The target is the probable chemoreceptor glutamine deamidase CheD from a Pseudomonadota bacterium.

Target sequence: MSNEEQIANVFLEPARVRVSRMPGVISTVVASSVAVCLWDRNKSFGGMCHYLYPEIREMGKTTVKYGNVAFFALVKIMKEFGSCIEDLDAQIFGGAEPLESEGAGLTYGPDNVAAAHRVIKKYGFRITSEDTGGHVGRKIAFNVETNEVVVYKVERMRQTDWHYK

Starting minibinder: MKKLKFYFIRGKGFVKFDELTPEEQRVVLELLKYFADELDDEEMRILFIIRNGKVIKVEIMPKEELAERYPEYFE

A model of the two together, with the target as the first chain:
């Protein structure tokens, strides 16, 4: 690839936020976690947050592992880059639940999806795409310039993709 | 949580806050003010990438990931 200014493809691990004005692709893998893509339809840039838990717990640290922290951080960065809230489109991915054969344990899939919707409702973002729920993981690639997302379903997820530490 | 740690990169090198333009400083200060109230995790780092007088990227990630990306700085 020719130049570092065109970050061709960046993988976003869980509990991260990334916003870029430069063209590029942000990819990630979600199982019970949720990734939210936010895009400014007028300025043609965007970002992604990937969170593990719906909302901060009483005993937990305030951190981007939680949807209310990660998504709000994403919004704040977009605003400081000059976005108007009414120009932001959202896409939501993930929030699946493991099958019983993949092990017992508490997962937050549906709650993580609900957390994204609460933030979207608060700001009035337009949802342009949503691929959530079910029992399969998703590999996604989000083009921050065009708002295009490619989604691949992943039938075999590792246990760490369902139960984060 | 007043221990929020952040870094600035211009081109290939890390720069100090005082080397930023006033507009870059404004963006940085607004984000840091918000995050000082909203992030209570000393493991997290905020990276600002600056080009042509503007903040063009912001990333929030664990300190270990930042150190892996820029090992020459975090010796």
């Amino acid at each position: 690839m020719s130049n570092e200014e065109q970050i061709a493809n960046v993988f976003l691990e869980p509990a991260r936020v990334r916003v870029s004005r430069m063209p590029g692709v942000i990819s990630t893998v979600v199982a019970s976690s949720v990734a939210v893509c936010l895009w400014d339809r007028n300025k043609s840039f965007g970002g992604m947050c990937h969170y593990l838990y719906p909302e901060i717990r009483e005993m937990g640290k305030t951190t981007v592992k939680y949807g209310n922290v990660a998504f709000f951080a994403l919004v704040k960065i977009m605003k400081e880059f000059g976005s108007c809230i009414e120009d932001l489109d959202a896409q939501i991915f993930g929030g699946a639940e493991p099958l019983e054969s993949e092990g017992a344990g508490l997962t937050y899939g549906p709650d993580n999806v609900a957390a994204a919707h609460r933030v979207i409702k608060k700001y009035g973002f337009r949802i342009t795409s949503e691929d959530t729920g079910g029992h399969v993981g998703r590999k996604i690639a989000f083009n921050v310039e065009t708002n295009e997302v490619v989604v691949y379903k992943v039938e075999r997820m590792r246990q760490t993709d369902w139960h984060y530490k | 949580m007043k221990k929020l740690k952040f870094y600035f990169i211009r081109g290939k090198g890390f720069v100090k806050f005082d080397e930023l333009t006033p507009e870059e400083q404004r963006v940085v200060l607004e984000l840091l003010k918000y995050f000082a109230d909203e992030l209570d995790d000393e493991e997290m780092r905020i990276l600002f990438i600056i080009r042509n007088g503007k903040v063009i990227k912001v990333e929030i990630m664990p300190k270990e990931e930042l150190a892996e990306r820029y090992p020459e700085y975090f010796e």

Every structure and binding outcome described here is a computational prediction, not a measurement.

What happens when R26N, F35Y and R69M enter the starting binder, our first template? In its first helix, Arg26 forms a salt bridge with the target's Glu80, and Phe35 rests against target Ala73 and Ile77. Binder Arg69 lies near the target's like-charged Arg18. This design is far inferior by the score and cannot be placed reliably on the target. Losing the salt bridge or burying a hydroxyl could contribute, but the substitutions cannot be separated.

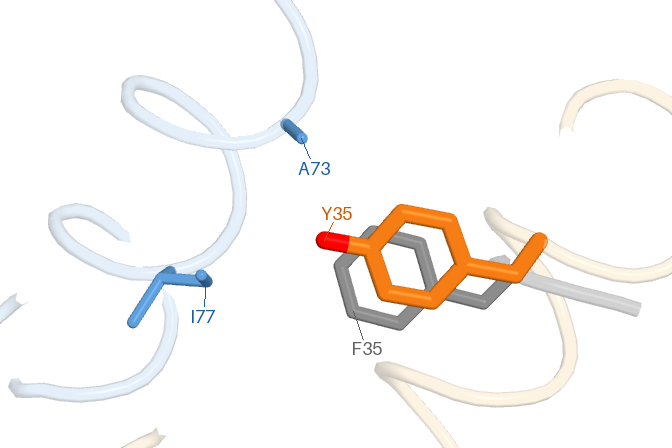
F35Y beside Ala73 and Ile77, with the old side chain gray, the new one orange and target residues blue. Throughout, dashed lines are the polar contacts of just the one model drawn; the discussion ignores those that don't recur across predictions.

How does I60F fare? Ile60, in the binder's third strand, shares a backbone hydrogen bond with target Val17 and nestles against Val17 and Val64. Predicted binding is greatly reduced. No dependable binding arrangement emerges, perhaps because the ring is too bulky to sit between these valines while the strands stay paired.

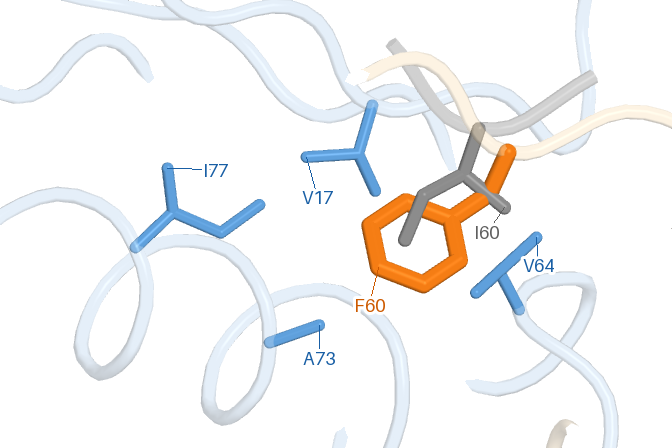
I60F with target Val17, Val64, Ala73 and Ile77.

What does L39F do in the binder loop after the first helix, where Leu39 touches target Thr63? It is predicted to destabilize the complex. Phenylalanine contacts the target's Val64 and Val69 instead. These are suitable hydrophobic partners, so the drawback may be the ring's shape.

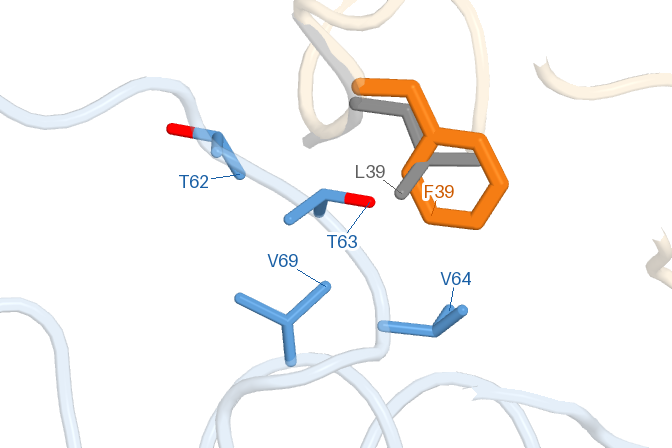
L39F among target Thr62, Thr63, Val64 and Val69.

What about F35L, V58T and I60F together? Binder Phe35 covers target Ala73 and Ile77, and Ile60 meets target Val17 and Val64. Val58, also in the third strand, pairs its backbone with target Val19 and touches Ile77 and Phe81. The combination is predicted to be highly damaging, and the binder's position becomes uncertain. I60F does this alone, so little can be learned about the other two.

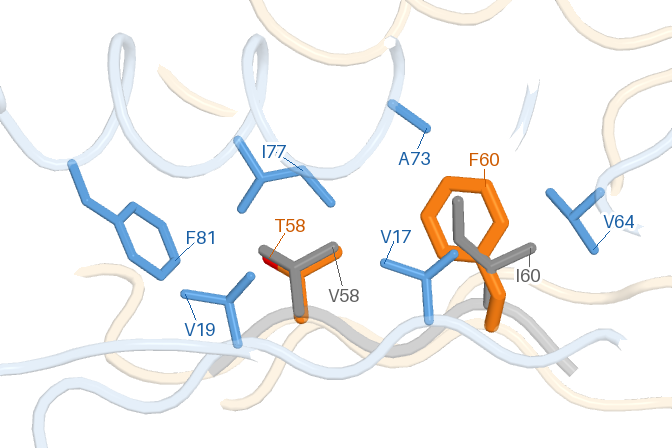
I60F and V58T with target Val17, Val19, Val64, Ile77 and Phe81.

What follows from R69E, which reverses a charge in the binder's second helix near target Arg18? Predicted binding is sharply reduced, with no trustworthy model of the complex. The contacts do not explain this, since removing a repulsion would ordinarily help.

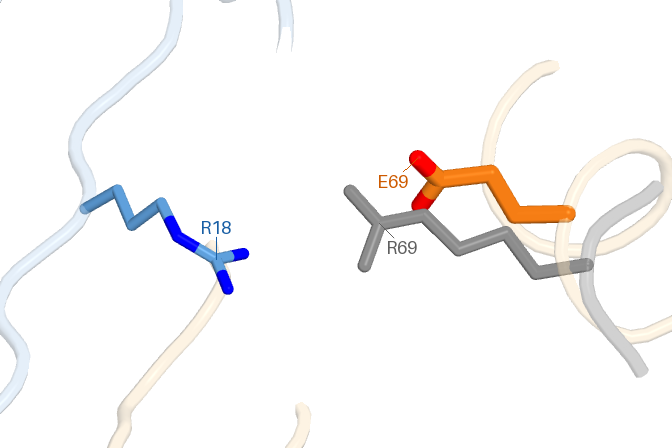
R69E near target Arg18, with the variant laid onto the template's pose.

How does the loop respond to L39Q, replacing the binder leucine that touches target Thr63? The design is far inferior by the score and finds no convincing placement. Glutamine is polar, and this position probably needs a hydrophobic side chain near the target's Val64 and Val69.

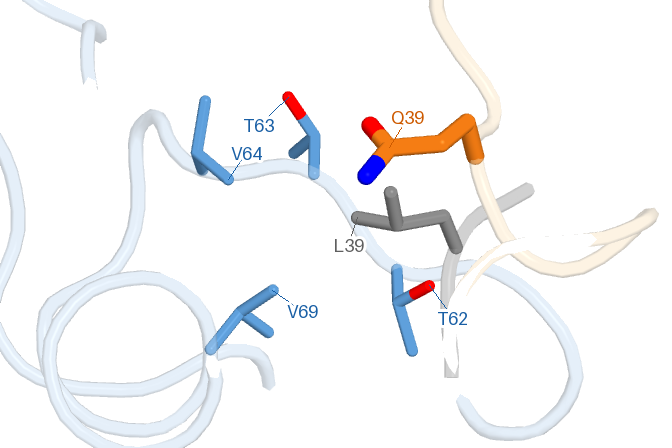
L39Q with target Thr62, Thr63, Val64 and Val69.

What is the effect of D40Y, next along the binder loop, where Asp40 makes a backbone hydrogen bond with target Thr62? It is predicted to destabilize the complex severely. Tyrosine keeps that bond, so the contacts give no explanation, though a large ring may suit the loop poorly.

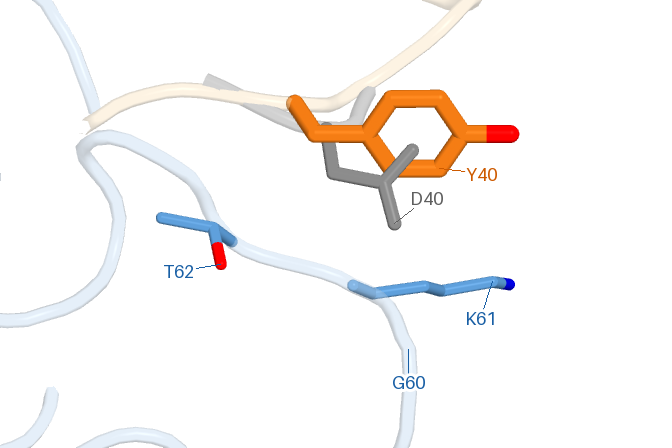
D40Y beside target Gly60, Lys61 and Thr62.

How do M44G, K57I and R69P act together? Met44, in the binder's second strand, grazes target Ala15, Thr63 and Val64. Lys57, in the third, contacts target Ser20 and Met22 and, like binder Arg69, sits near the target's positive Arg18. Predicted binding is essentially unchanged, and the template stays. The binder shifts: Gly44 makes no lasting contact, Ile57 lies against target Arg18 and Ser20, and Pro69 has a backbone hydrogen bond with target Arg158. Binder residues 60 to 62 gain contacts while Leu39 leaves target Thr63, so gains and losses may cancel.

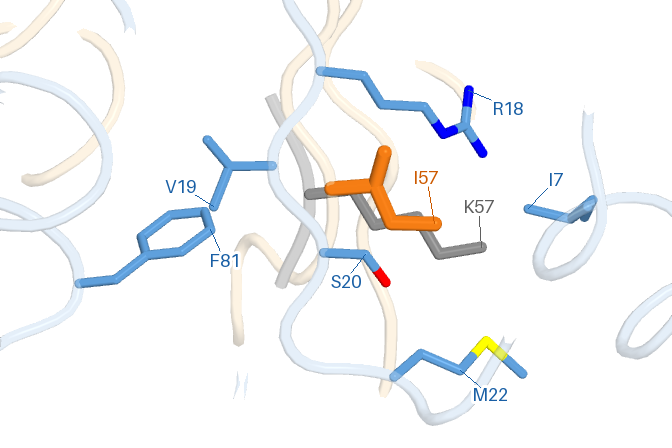
K57I with target Arg18, Val19, Ser20 and Met22.

What comes of V27L in the first helix, where binder Val27 only brushes target Glu80? It is predicted to be very damaging. Leucine reaches the target's Phe81, but the salt bridge from binder Arg26 to Glu80 disappears. The longer side chain may nudge the helix out of place.

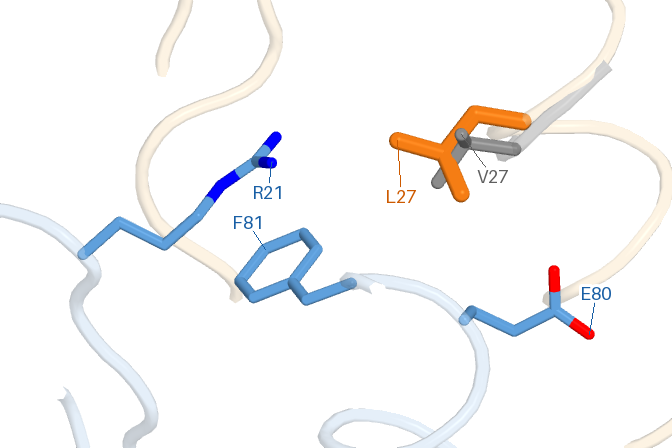
V27L near target Arg21, Glu80 and Phe81.

Where do F35L, E59Q and P62F lead? Binder Phe35 meets target Ala73 and Ile77, while on the third strand Glu59 forms a salt bridge with target Arg18 and Pro62 touches target Arg16. This design is far inferior by the score. Leu35 loses steady contact, Gln59 offers Arg18 a hydrogen bond without the opposite charge, and Phe62 spreads over target Ala15, Arg16, Val64 and Lys65. Binder Met44 replaces Leu39 against target Thr63, and Arg26 loses its salt bridge. The added surface apparently cannot make up for these losses.

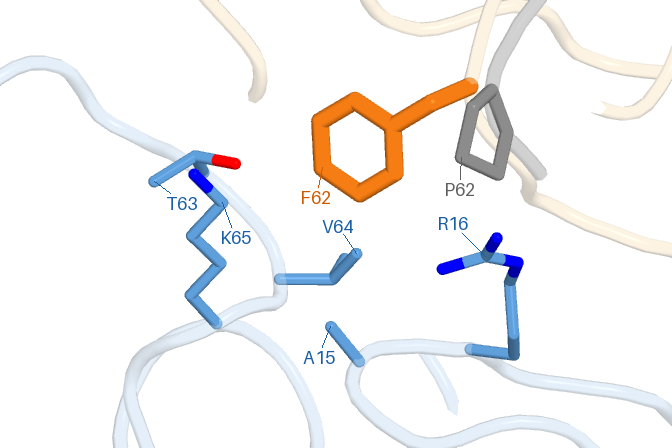
P62F with target Ala15, Arg16, Val64 and Lys65.

What does K57V do by itself? Binder Lys57 touches target Ser20 and Met22, with its charge near target Arg18. Predicted binding is greatly improved, and this design becomes the template. Valine keeps the Ser20 contact, probably relieves repulsion from Arg18, and has a branched shape that favors strands. The similar isoleucine brought no net gain earlier, but its companion substitutions may have masked a benefit.

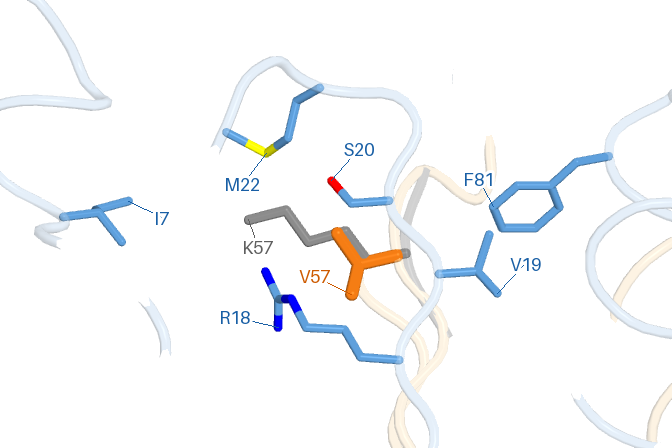
K57V with target Arg18, Val19, Ser20 and Met22.

How does the new template take L32G, V55A and M61L? Leu32, in the first helix, has no persistent target contact. On the third strand, Val55 has a backbone hydrogen bond with target Arg21 and touches Phe81, while Met61 skims target Arg16. The set is predicted to destabilize the complex greatly, leaving no reliable arrangement. Glycine may weaken the helix and alanine may leave a gap at Phe81, but neither is tested alone.

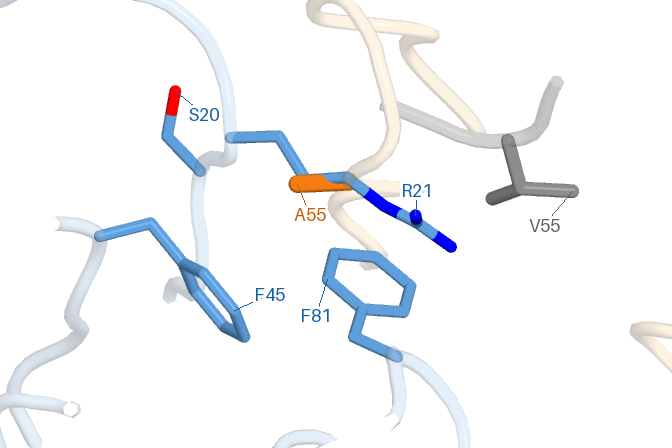
V55A near target Ser20, Arg21 and Phe81, with the variant laid onto the template's pose.

What happens with E38L, L39I and D40N, where the first helix runs into the loop? In this template, binder Glu38 lightly touches target Thr62 and Val69, Leu39 grazes those plus Thr63 and Val64, and Asp40 pairs its backbone with Thr62. The design is superior by the score, and all three substitutions join K57V in the template. Leu38 lies against target Val69, Phe72 and Ala73, and Ile39 against Val64. Both Leu38 and Asn40 hydrogen-bond with Thr62, and binder Asp41 gains contact with target Lys61. Covering a hydrophobic patch with leucine instead of a charge plausibly helps, although the credit belongs to the group.

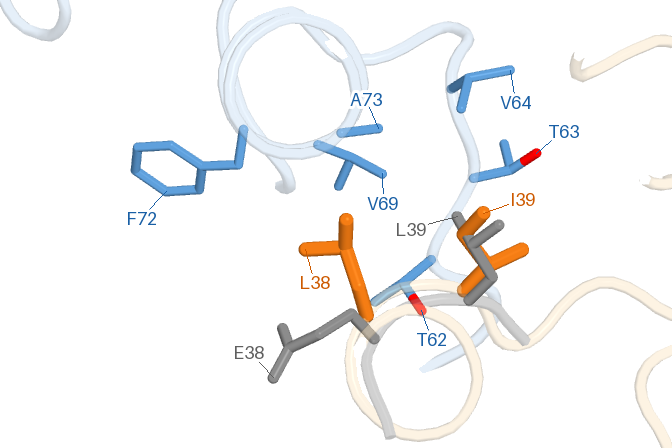
E38L and L39I with target Thr62, Val64, Val69, Phe72 and Ala73.

How does L31F behave in the first helix, where binder Leu31 contacts target Lys76, Ile77 and Glu80? Predicted binding is reduced. The ring trades Lys76 for the target's Phe81, while binder Arg26 and Glu30 lose their contacts with Glu80. Extra bulk probably disturbs how the two helices fit together.

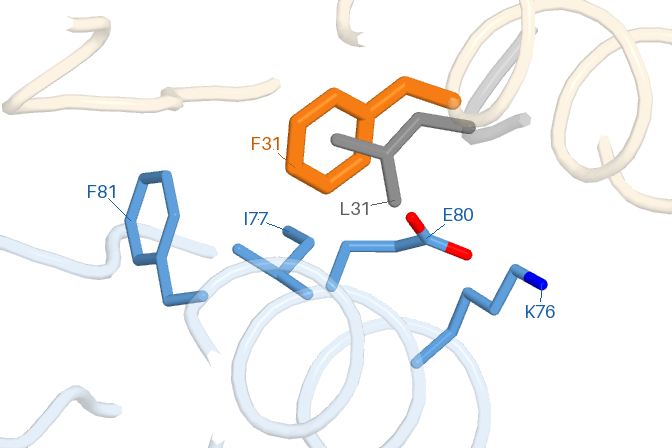
L31F with target Lys76, Ile77, Glu80 and Phe81.

What do V27F, L38F and E65R produce? Binder Val27 brushes target Glu80, and Leu38 bonds with target Thr62 and covers Val69, Phe72 and Ala73. Glu65, in the second helix, forms a salt bridge with target Arg16. Together they are predicted to be damaging. Phe27 meets target Glu80 and Phe81, Phe38 keeps only Phe72 and Ala73, and Arg65 pairs with target Glu13 but approaches the like-charged Arg16. Binder Asn40 swaps a hydrogen bond with target Thr62 for one with Gly60, and Val55 loses its bond with target Arg21. Any of these losses could matter.

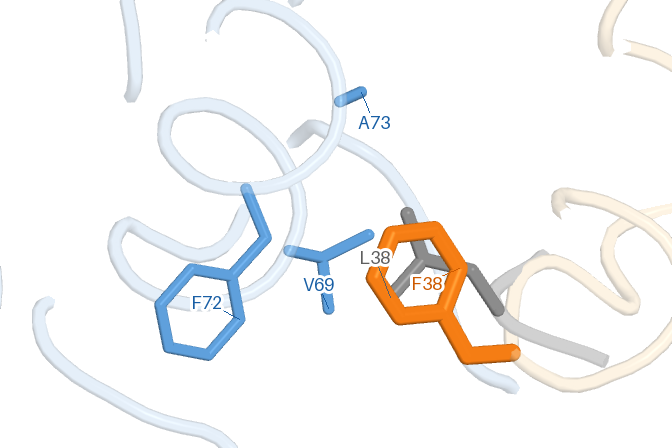
L38F against target Val69, Phe72 and Ala73.

What results from L38Y, E59D and I60L? Binder Leu38 covers the target patch around Phe72, Glu59 lies along target Arg18 in a salt bridge, and Ile60 touches target Val17 and Val64. Predicted binding is markedly reduced. The binder moves, and Tyr38 makes only glancing contact with target Thr63 and Val69. Asp59 retains the salt bridge and Leu60 the backbone bond, but both lose their close side-chain fit. Binder Leu31, Asn40 and Asp41 also lose contacts, suggesting that shape matters even when chemistry is similar.

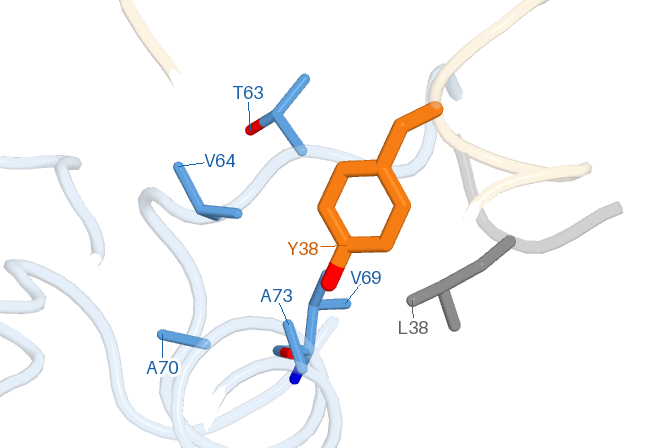
L38Y with target Thr63, Val69 and Ala73, with the old binder laid onto the new pose.

What does L31R do to the binder's contact with target Lys76, Ile77 and Glu80? The design is far inferior by the score. Arginine touches target Glu80 and Phe81 but forms no salt bridge and leaves Lys76 and Ile77. Binder Arg26 and Glu30 again part from Glu80, and Val55 loses its bond with target Arg21. A long, charged side chain seems to fit even less well than phenylalanine.

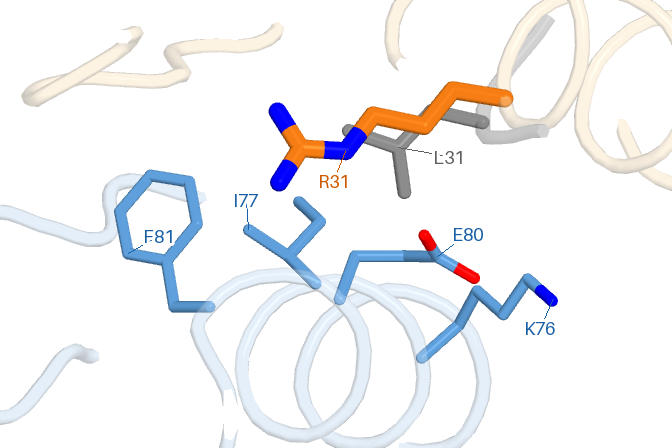
L31R with target Lys76, Ile77, Glu80 and Phe81.

How does E59R fare, given binder Glu59's salt bridge with target Arg18? It is predicted to destabilize the complex. Arginine still lies along Arg18, but attraction becomes repulsion, the likely cause. Elsewhere, binder Glu30 gains a salt bridge with target Lys76 and binder Arg69 is no longer near Arg18, evidently without compensating.

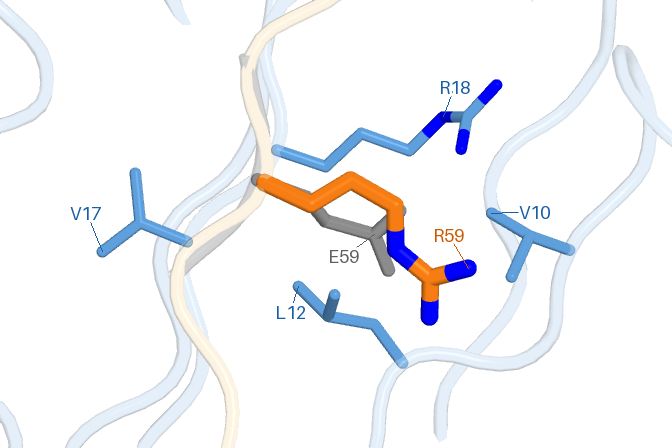
E59R with target Val10, Leu12, Val17 and Arg18.

The best design overall carries E38L, L39I, D40N and K57V. It is far superior to the start by the score, and its interface is predicted with confidence.

Final minibinder: MKKLKFYFIRGKGFVKFDELTPEEQRVVLELLKYFADLINDEEMRILFIIRNGKVIVVEIMPKEELAERYPEYFE

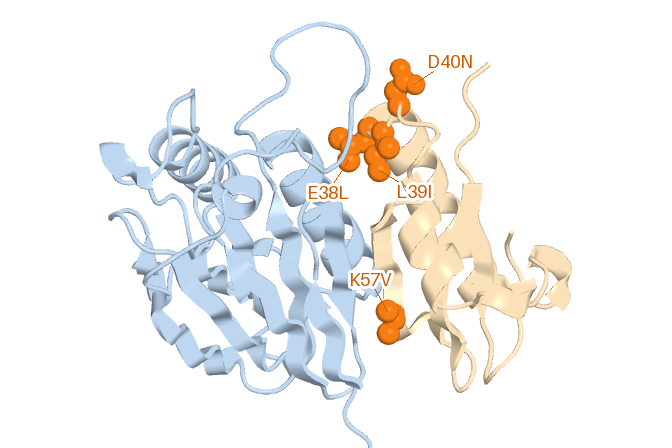
The whole final complex, with the target pale blue, the binder pale orange and side chains that differ from the start as orange spheres.

The predictions favor a binder whose third strand pairs with the target's backbone at Val17, Val19 and Arg21. Binder Val55, Val58 and Ile60 supply compact, branched hydrophobic side chains there. Near target Arg18, the models prefer uncharged valine at binder position 57 and glutamate at 59. Binder Glu65 complements target Arg16, though it was never changed alone.

Against the target's helix, the favored binder has Leu31 and Phe35 on target Ile77 and its neighbors, and Leu38 on target Val69, Phe72 and Ala73. Binder Arg26 bridges to target Glu80, and every design that loses this bridge is inferior by the score. In the binder loop, the predictions favor an aliphatic residue at 39 and small polar residues at 40 and 41, beside target Thr62 to Val64.

The models argue against aromatic rings at binder positions 31, 39, 40 and 60, and possibly 38, as well as extra bulk at 27, glutamine at 39 and arginine at 31 or 59. They also disfavor glutamate in place of binder Arg69, so a nearby like charge is not by itself a reason to reverse a residue's charge.